# Designing a nanobody against MreC

The target is the cell shape-determining protein MreC from the Microgenomates group, possibly a single domain of it.

Target sequence: MKIDLGGSEGVEIGMNLVSENIYVGRVVLVNDRESLVQLPTDPNSRMPVVVKQPGSTGFQARGLLIGKFGGQLVLERVLQEEEIRQGDLVVTSGEEGYLPDLVIGQIKEVVKGTAEIYQQAAVSPLIDYSSLRFVFLVMP

Its site spans strands and loops, mixing hydrophobic side chains with arginines and glutamates. The binder is a nanobody, with binding loops CDR1, CDR2 and CDR3.

Starting nanobody: EVQLVESGGGLVQAGESLRLSCAASGSNIRILLAGWYRQPPGKQREGVAAIDDLDKPGYAESVKGRFAISKANAKNTVYLQMNSLRPEDTAVYYCKVTVGSTDYWGQGTQVTVSS

Computed backbone of the complex, before any changes:
């Protein structure tokens, strides 16, 4: 996703874009008057995340959120015995320069393996990234 | 950069025990997930056990009840206690740690279980 703000407006690589409490993306390239934002659905996106039940103050699981071609999200590296359920929230963990406690999506379908120490889940994004008009860039 | 040092491998008789250690070195590391993988002779590498910063372990079905994973956070070290070893546990054992979204692998330590 390209934005019409760049280095001359104070944009820096790693800055988070948000919409209310929803994570939108992170700046990965900065030009003078425009910047490139990596969305969670980008095939090169790997984000450390946590899984929360709606309304909970804590988290029940940890994982990596992986972008896939076609705008899909997959949650990987969740330990088999950690509890994740359809409808649970996938939330930024605050590692690697991500702001904490920003919602990315909801678990759509959990896939368990019989011989694996991990499980996976399909994740639905909360927002349609193609329809965004306004976002906040979080400055340090 | 994170560097991993595995130790504790060797040759043992079936039914005996071994304890593998994996020490992570590096400044300001926060380990989110640590685990052990193994590659049996002529086979693909497979997951054995992992533990996260929620202190919840996961085990492959073939080792459940025989192996125990643990960690010492103050030493950035993860352990694999392997009890009741069987010849089919023979493999190169690799430590893997995840810091943020980045994986680091050890060089591997040989475990050989004779009948």
């Amino acid at each position: 996703m390209k934005i019409d703000l760049g280095g001359s407006e104070g944009v820096e690589i790693g800055m988070n874009l948000v919409s209310e409490n929803i994570y939108v993306g992170r700046v990965v390239l900065v030009n003078d008057r425009e910047s490139l934002v990596q969305l969670p659905t980008d095939p090169n996106s790997r984000m450390p995340v946590v899984v929360k039940q709606p309304g909970s103050t804590g988290f029940q699981a940890r994982g990596l959120l992986i972008g896939k071609f076609g705008g899909q999200l997959v949650l990987e590296r969740v330990l088999q015995e950690e509890e994740i359920r359809q409808g649970d929230l996938v939330v930024t963990s605050g590692e690697e320069g991500y702001l904490p406690d920003l919602v990315i999506g909801q678990i759509k379908e959990v896939v368990k393996g019989t011989a694996e120490i991990y499980q996976q889940a399909a994740v639905s994004p909360l927002i349609d990234y193609s329809s965004l008009r306004f976002v906040f860039l979080v400055m340090p | 950069e994170v560097q991993l040092v595995e130790s504790g491998g060797g040759l043992v008789q079936a039914g005996e025990s071994l304890r593998l250690s994996c020490a992570a070195s590096g400044s300001n590391i926060r380990i989110l997930l640590a685990g052990w993988y193994r590659q049996p002779p002529g086979k693909q590498r497979e997951g054995v056990a992992a533990i996260d910063d929620l202190d919840k372990p996961g085990y492959a079905e073939s080792v459940k009840g025989r192996f125990a994973i643990s960690k010492a956070n103050a030493k950035n070290t993860v352990y694999l206690q392997m009890n009741s070893l069987r010849p089919e546990d023979t493999a190169v054992y690799y430590c893997k740690v995840t810091v943020g979204s980045t994986d680091y692998w050890g060089q591997g330590t040989q475990v050989t279980v004779s009948s």

All structures and effects on binding here are computed, so treat them as plausible estimates rather than measurements. Numbering is sequential along each chain, not an antibody scheme. Target residues are labelled as such, and all others are the binder's. Each candidate modifies the running best, initially the starting nanobody, and is compared with it.

## Leu32Phe + Ile51Pro + Asp52Glu

What happens when CDR1 gains a ring while CDR2 gains a proline and a longer acid?

Result: The candidate ranks far worse and cannot be placed reliably. Leu32 originally rests against target Glu95, and Ile51 and Asp52 lie by target Leu79. Proline may distort the backbone, while glutamate keeps a negative charge near target Glu82.

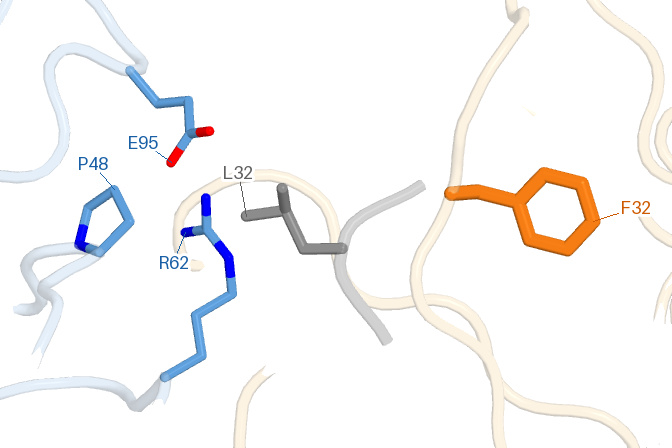
Leu32Phe is overlaid on the earlier pose, with the old side chain gray, the new one orange, and target Pro48, Arg62 and Glu95 blue. In every panel, a dashed line is a polar contact in that particular model; the description keeps to bonds found in a majority of the models.

## Leu54His + Thr98Tyr + Asp103Glu

How does a more polar CDR2 fare alongside larger CDR3 side chains?

Result: Affinity is expected to fall sharply. The replacements disturb Leu54's packing with target Phe59 and Ala61, along with Thr98's hydrogen bond and Asp103's salt bridge to target Arg77. No dependable complex emerges to show which matters most.

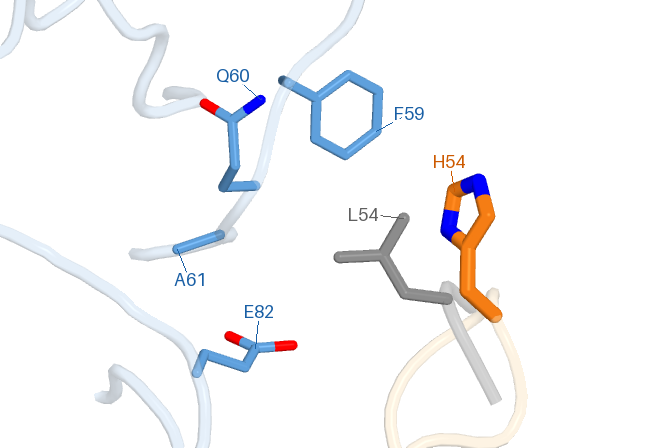
Leu54His is overlaid on the earlier pose beside target Phe59 and Ala61.

## Leu33Asp + Asp53Val

What follows from adding an acid to CDR1 and removing one from CDR2?

Result: This pair ranks far worse, and its placement is uncertain. Leu33 contacts target Leu79 and Tyr118, while Asp53 forms a salt bridge with target Arg62. Giving up both may leave this interface too little support.

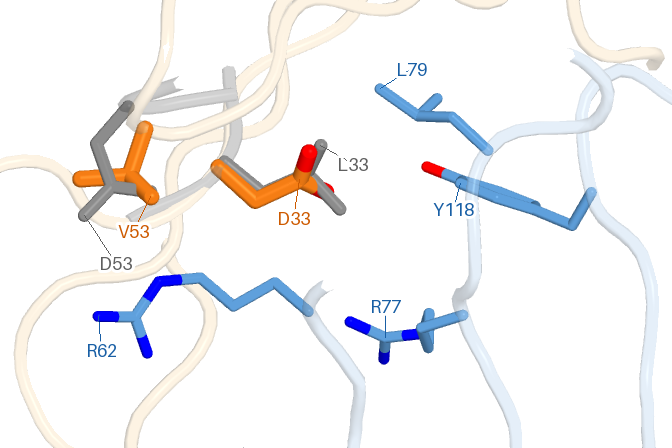
Leu33Asp + Asp53Val is overlaid on the earlier pose near target Arg62, Arg77, Leu79 and Tyr118.

## Ile51Met + Gly58Met

What do methionines do at the interface's margin?

Result: They are expected to reduce affinity greatly, and no clear binding mode remains. Both original CDR2 residues only graze target Leu79, with Gly58 also near target Ile117. Long side chains may not fit here.

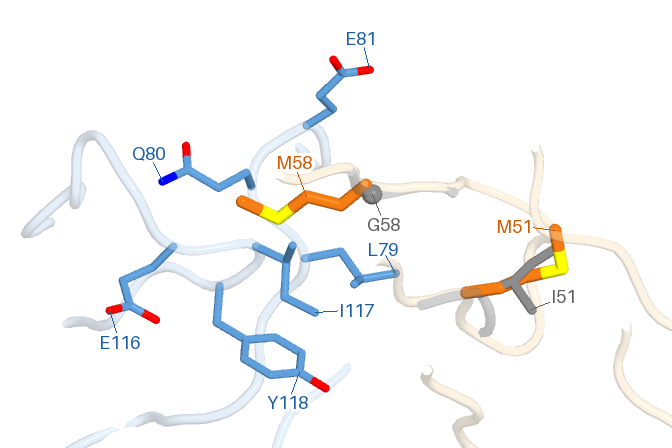
Ile51Met + Gly58Met is overlaid on the earlier pose by target Leu79, Ile117 and Tyr118.

## Asp53Phe + Lys96Trp + Ser101Leu

How does trading polar side chains for hydrophobic ones in CDR2 and CDR3 turn out?

Result: The candidate ranks better and becomes the running best. Phe53 gives up the salt bridge to target Arg62 but lies against it and target Pro48, Val50, Ser93 and Glu95. Trp96 removes a positive charge beside target Arg77 and contacts both that residue and target Tyr118. Leu101 keeps the backbone hydrogen bond to target Arg46, exchanging hydrogen bonding with target Glu96 for packing against it and target Pro48.

Elsewhere, Asp52 gains a salt bridge to target Arg62, Leu33 shifts from target Leu79 and Tyr118 to target Leu64, and Tyr37 loses its hydrogen bond to target Tyr118. More buried surface and less repulsion plausibly explain the gain, though no replacement is isolated.

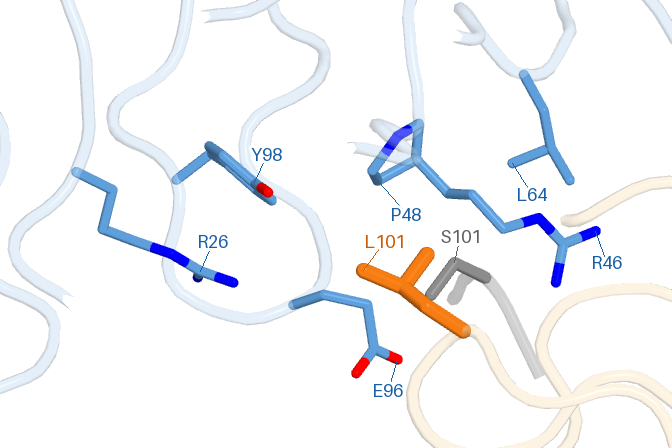
Ser101Leu is shown with target Arg46, Pro48 and Glu96.

## Ala50Ser + Pro57Tyr

How does CDR2 respond to a new hydroxyl and a tyrosine in place of proline?

Result: It ranks far worse, without a trustworthy complex. Ala50 sits against target Tyr118, and Pro57 brushes target Leu79. Serine may be too polar for that contact, and losing proline may loosen the loop.

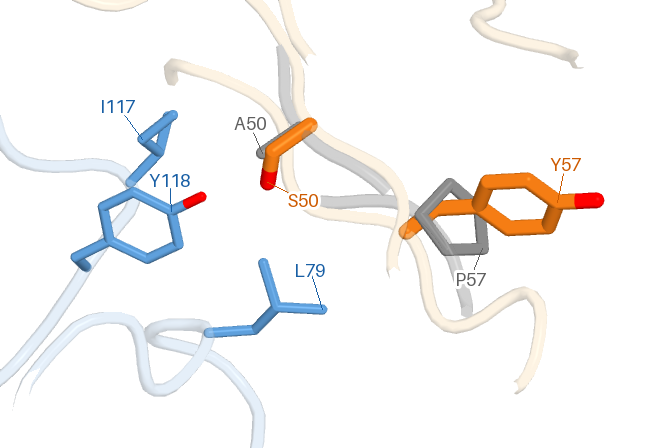
Ala50Ser + Pro57Tyr is overlaid on the earlier pose near target Leu79, Ile117 and Tyr118.

## Gly58Leu + Gly100Val + Leu101Phe

What does extra hydrophobic bulk do in CDR2 and CDR3?

Result: A large drop in affinity is predicted, and the binding mode is unresolved. The glycines make only glancing contact, whereas Leu101 fits against target Arg46, Pro48 and Glu96. The ring may crowd that spot, or the loops may need glycine's flexibility.

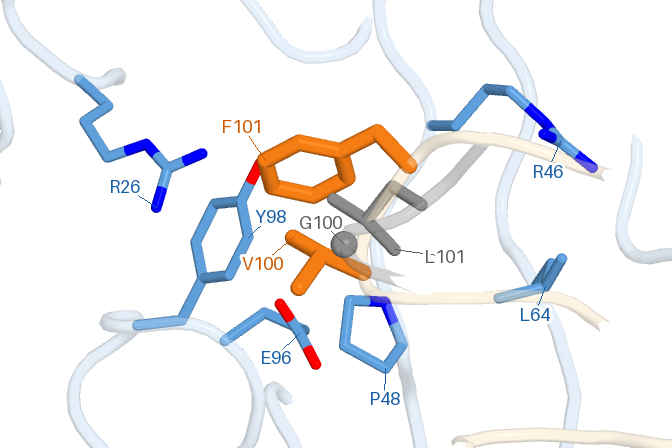
Gly100Val + Leu101Phe is overlaid on the earlier pose by target Arg46, Pro48 and Glu96.

## Asp52Glu + Gly58Asp + Gly100Ser

What if those glycines turn polar and Asp52 lengthens?

Result: The candidate ranks far worse and has no reliable placement. Asp52 pairs with target Arg62 but lies near target Glu82, and Gly58 borders target Glu81. The new acids may be repelled by these glutamates.

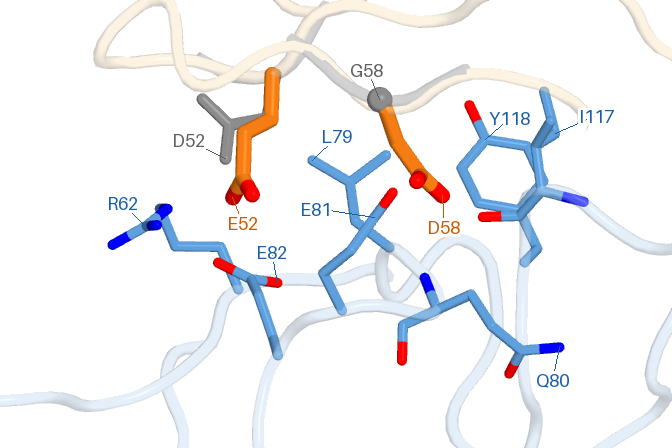
Asp52Glu + Gly58Asp is overlaid on the earlier pose near target Arg62, Glu81 and Glu82.

## Leu32Ile + Pro57Val + Asp103Leu

How does a branched hydrophobic replacement in each loop fare?

Result: Together they are expected to reduce affinity greatly, leaving the complex uncertain. Leu32 contacts target Glu95 and Glu96, and Pro57 is peripheral. Asp103 forms salt bridges with target Arg46 and Arg77, which leucine cannot do, making that loss a likely contributor.

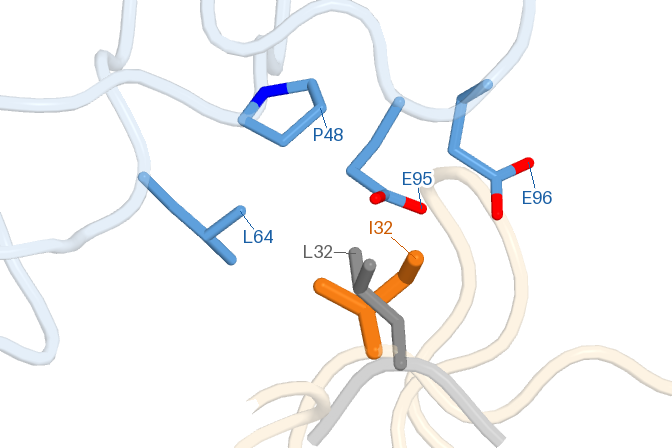
Leu32Ile is overlaid on the earlier pose beside target Glu95 and Glu96.

## Leu33Val + Leu54Tyr + Lys56Arg

What happens when shapes change but charges stay?

Result: The ranking is far worse, with no convincing placement. Leu33 meets target Leu64 and Arg77, Leu54 meets target Arg62, and Lys56 lies along target Leu79 while pairing with target Glu82. Side-chain shape may matter at any of them.

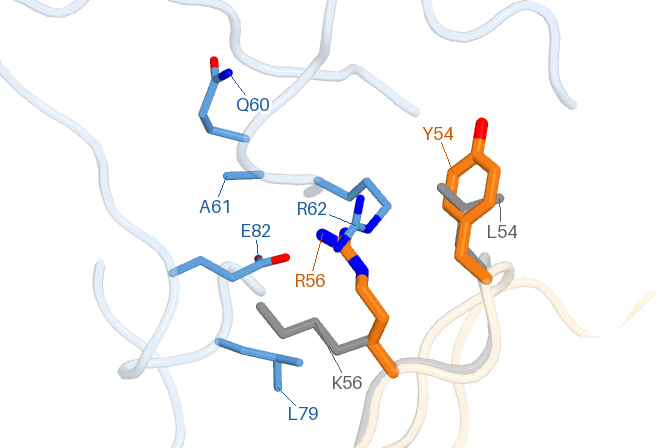
Leu54Tyr + Lys56Arg is overlaid on the earlier pose near target Arg62, Leu79 and Glu82.

## Leu32Tyr + Phe53Val

What comes of moving an aromatic ring from CDR2 to CDR1?

Result: The candidate ranks about the same and is not kept. Tyr32 reaches target Pro48, Arg62, Leu64 and Glu95 and hydrogen bonds to the backbone of target Gly63. Val53 retains only target Arg62, which loses its salt bridge with Asp52. Gains and losses may cancel.

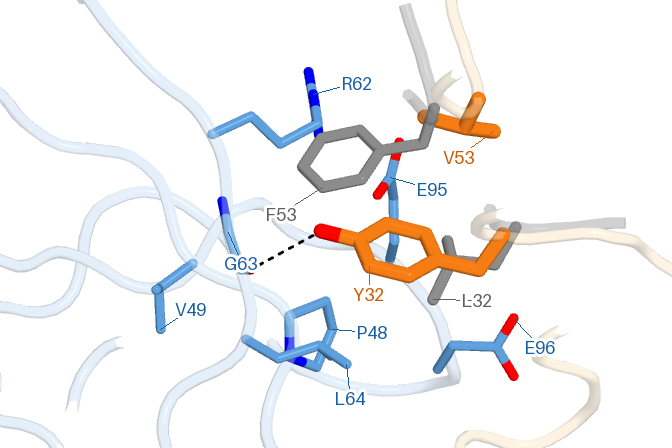
Leu32Tyr + Phe53Val is shown with target Pro48, Arg62, Gly63 and Leu64.

## Phe53Asp + Gly58Ala

How does restoring Asp53 work out alongside a methyl group at position 58?

Result: Predicted affinity falls steeply, and no dependable complex forms. Aspartate probably cannot replace the ring's broad packing around target Pro48 and Val50, although losing Gly58 could also be responsible.

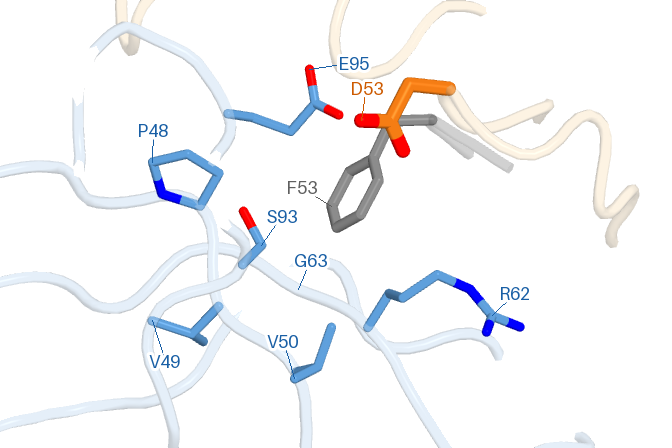
Phe53Asp is overlaid on the earlier pose by target Pro48, Val50, Arg62 and Glu95.

## Leu54Asp + Leu101Trp

What if one leucine becomes an acid and another a large aromatic?

Result: This candidate ranks far worse, with its placement in doubt. Leu54 leans on target Arg62, and Leu101 on target Arg46, Pro48 and Glu96. Aspartate offers less packing surface, and tryptophan may be too big.

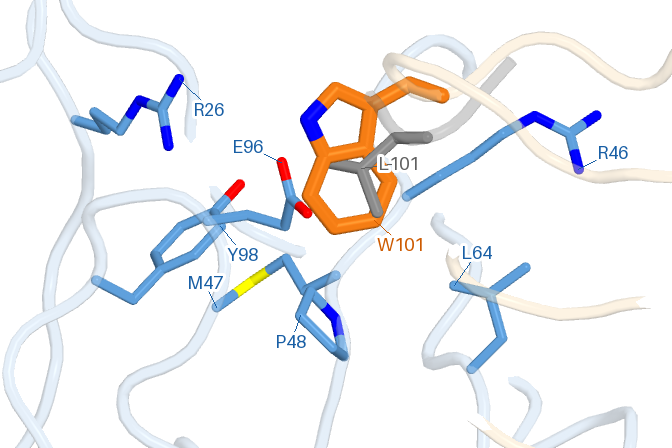
Leu101Trp is shown with target Arg46, Pro48 and Glu96.

## Leu32Tyr + Leu33Asp

How do tyrosine and aspartate behave side by side in CDR1?

Result: They are expected to enhance affinity, and both join the running best. Tyr32 keeps contact with target Glu95, adds target Pro48, Arg62 and Leu64, and hydrogen bonds to target Arg62 and the backbone of target Gly63. Asp33 exchanges leucine's packing for a salt bridge to target Arg77. Meanwhile, Leu101 loses its packing with target Arg46.

Leu33Asp earlier belonged to a far worse candidate, so its value seems to depend on the surrounding residues.

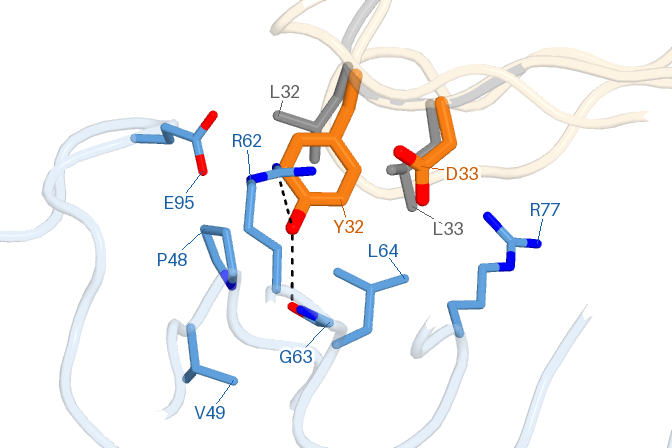
Leu32Tyr + Leu33Asp is shown with target Pro48, Arg62, Gly63 and Arg77.

## Tyr32Leu + Tyr59Trp

What happens when position 32 reverts and a CDR2 ring grows?

Result: The ranking hardly moves, so the running best stands. Leu32 keeps only target Glu95, Leu54 gains target Phe59, and position 59 still just skims target Glu116 and Ile117. This hints that Asp33 mattered more than Tyr32 in the previous gain, unless other changes compensate here.

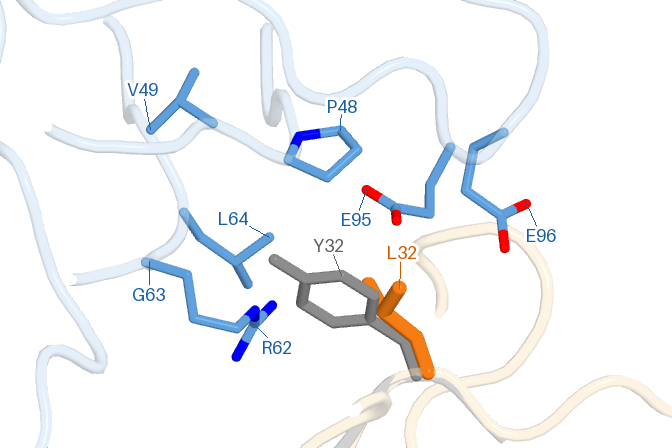
Tyr32Leu is shown with target Pro48, Arg62, Gly63 and Glu95.

## Phe53Asp + Lys56Glu

How does a more acidic CDR2 fare?

Result: It ranks far worse and cannot be positioned with confidence. Phe53 contacts target Arg62 and Glu95, while Lys56 pairs with target Glu82. Reversing the lysine's charge probably turns attraction into repulsion.

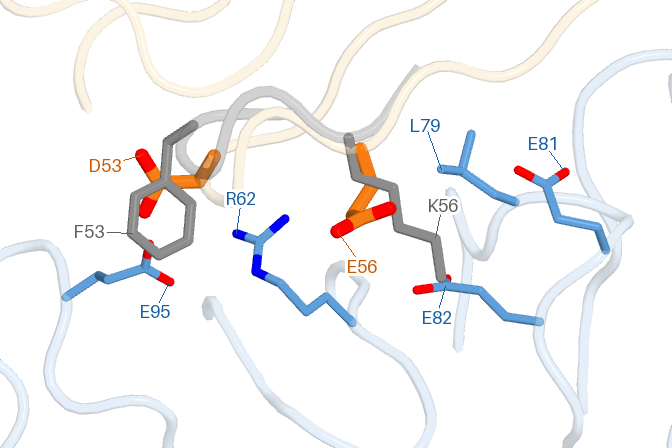
Phe53Asp + Lys56Glu is overlaid on the earlier pose near target Arg62, Glu82 and Glu95.

## Phe53Val + Gly100Lys

What follows from shrinking position 53 and adding a lysine to CDR3?

Result: The candidate ranks better and becomes the running best. Val53 only grazes target Arg62 and Glu95, where phenylalanine made fuller contact, and Lys100, like glycine, scarcely reaches target Glu96. The contacts do not explain the gain, though longer-range charge attraction might contribute.

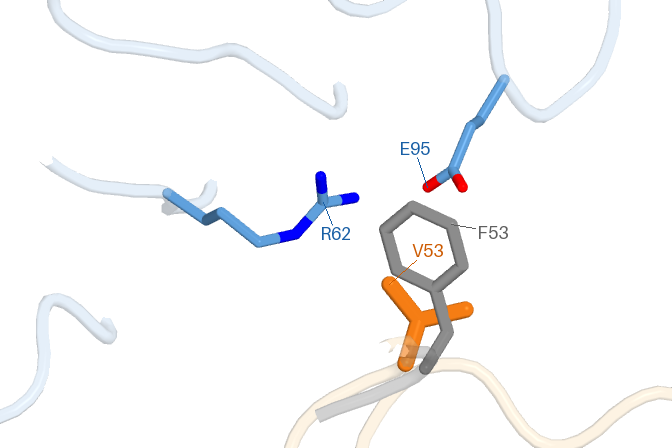
Phe53Val is shown with target Arg62 and Glu95.

## What MreC wants from a binder

The overall best carries Leu32Tyr + Leu33Asp + Asp53Val + Lys96Trp + Gly100Lys + Ser101Leu. It ranks far better than the start, with a confidently predicted interface.

Final nanobody: EVQLVESGGGLVQAGESLRLSCAASGSNIRIYDAGWYRQPPGKQREGVAAIDVLDKPGYAESVKGRFAISKANAKNTVYLQMNSLRPEDTAVYYCWVTVKLTDYWGQGTQVTVSS

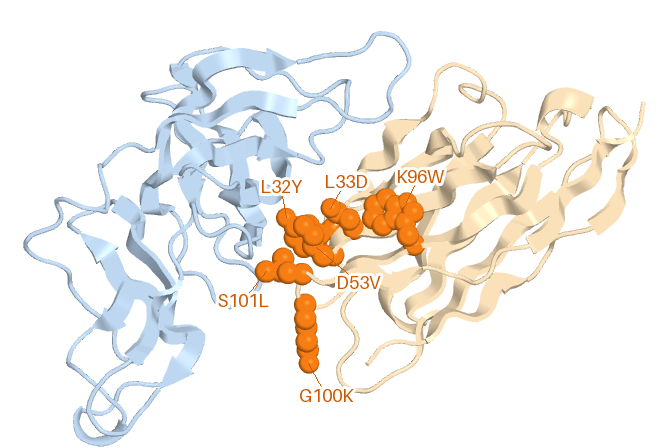
The final complex shows the target in pale blue, the binder in pale orange, and side chains changed from the start as orange spheres.

The predictions favor surrounding target Arg77 with acids at 33 and 103, a hydrogen-bonding threonine at 98, and an aromatic at 96 that, with Ala50, also meets target Tyr118. Asp103 additionally pairs with target Arg46. Basic residues suit the acidic loops: Arg30, Lys56 and framework Lys64 pair with target Glu96, Glu82 and Glu81, respectively.

Around target Pro48 and Arg62, the predictions favor leucines at 101 and 54, tyrosine or perhaps leucine at 32, and a hydrophobic residue at 53, where valine suffices alongside Tyr32.

They disfavor new acids near target Glu81 and Glu82, aromatics at 101, and replacing Ile51, Leu54, Pro57, Gly58 or Asp103. These cautions come from combined replacements, so each is tentative for any single position.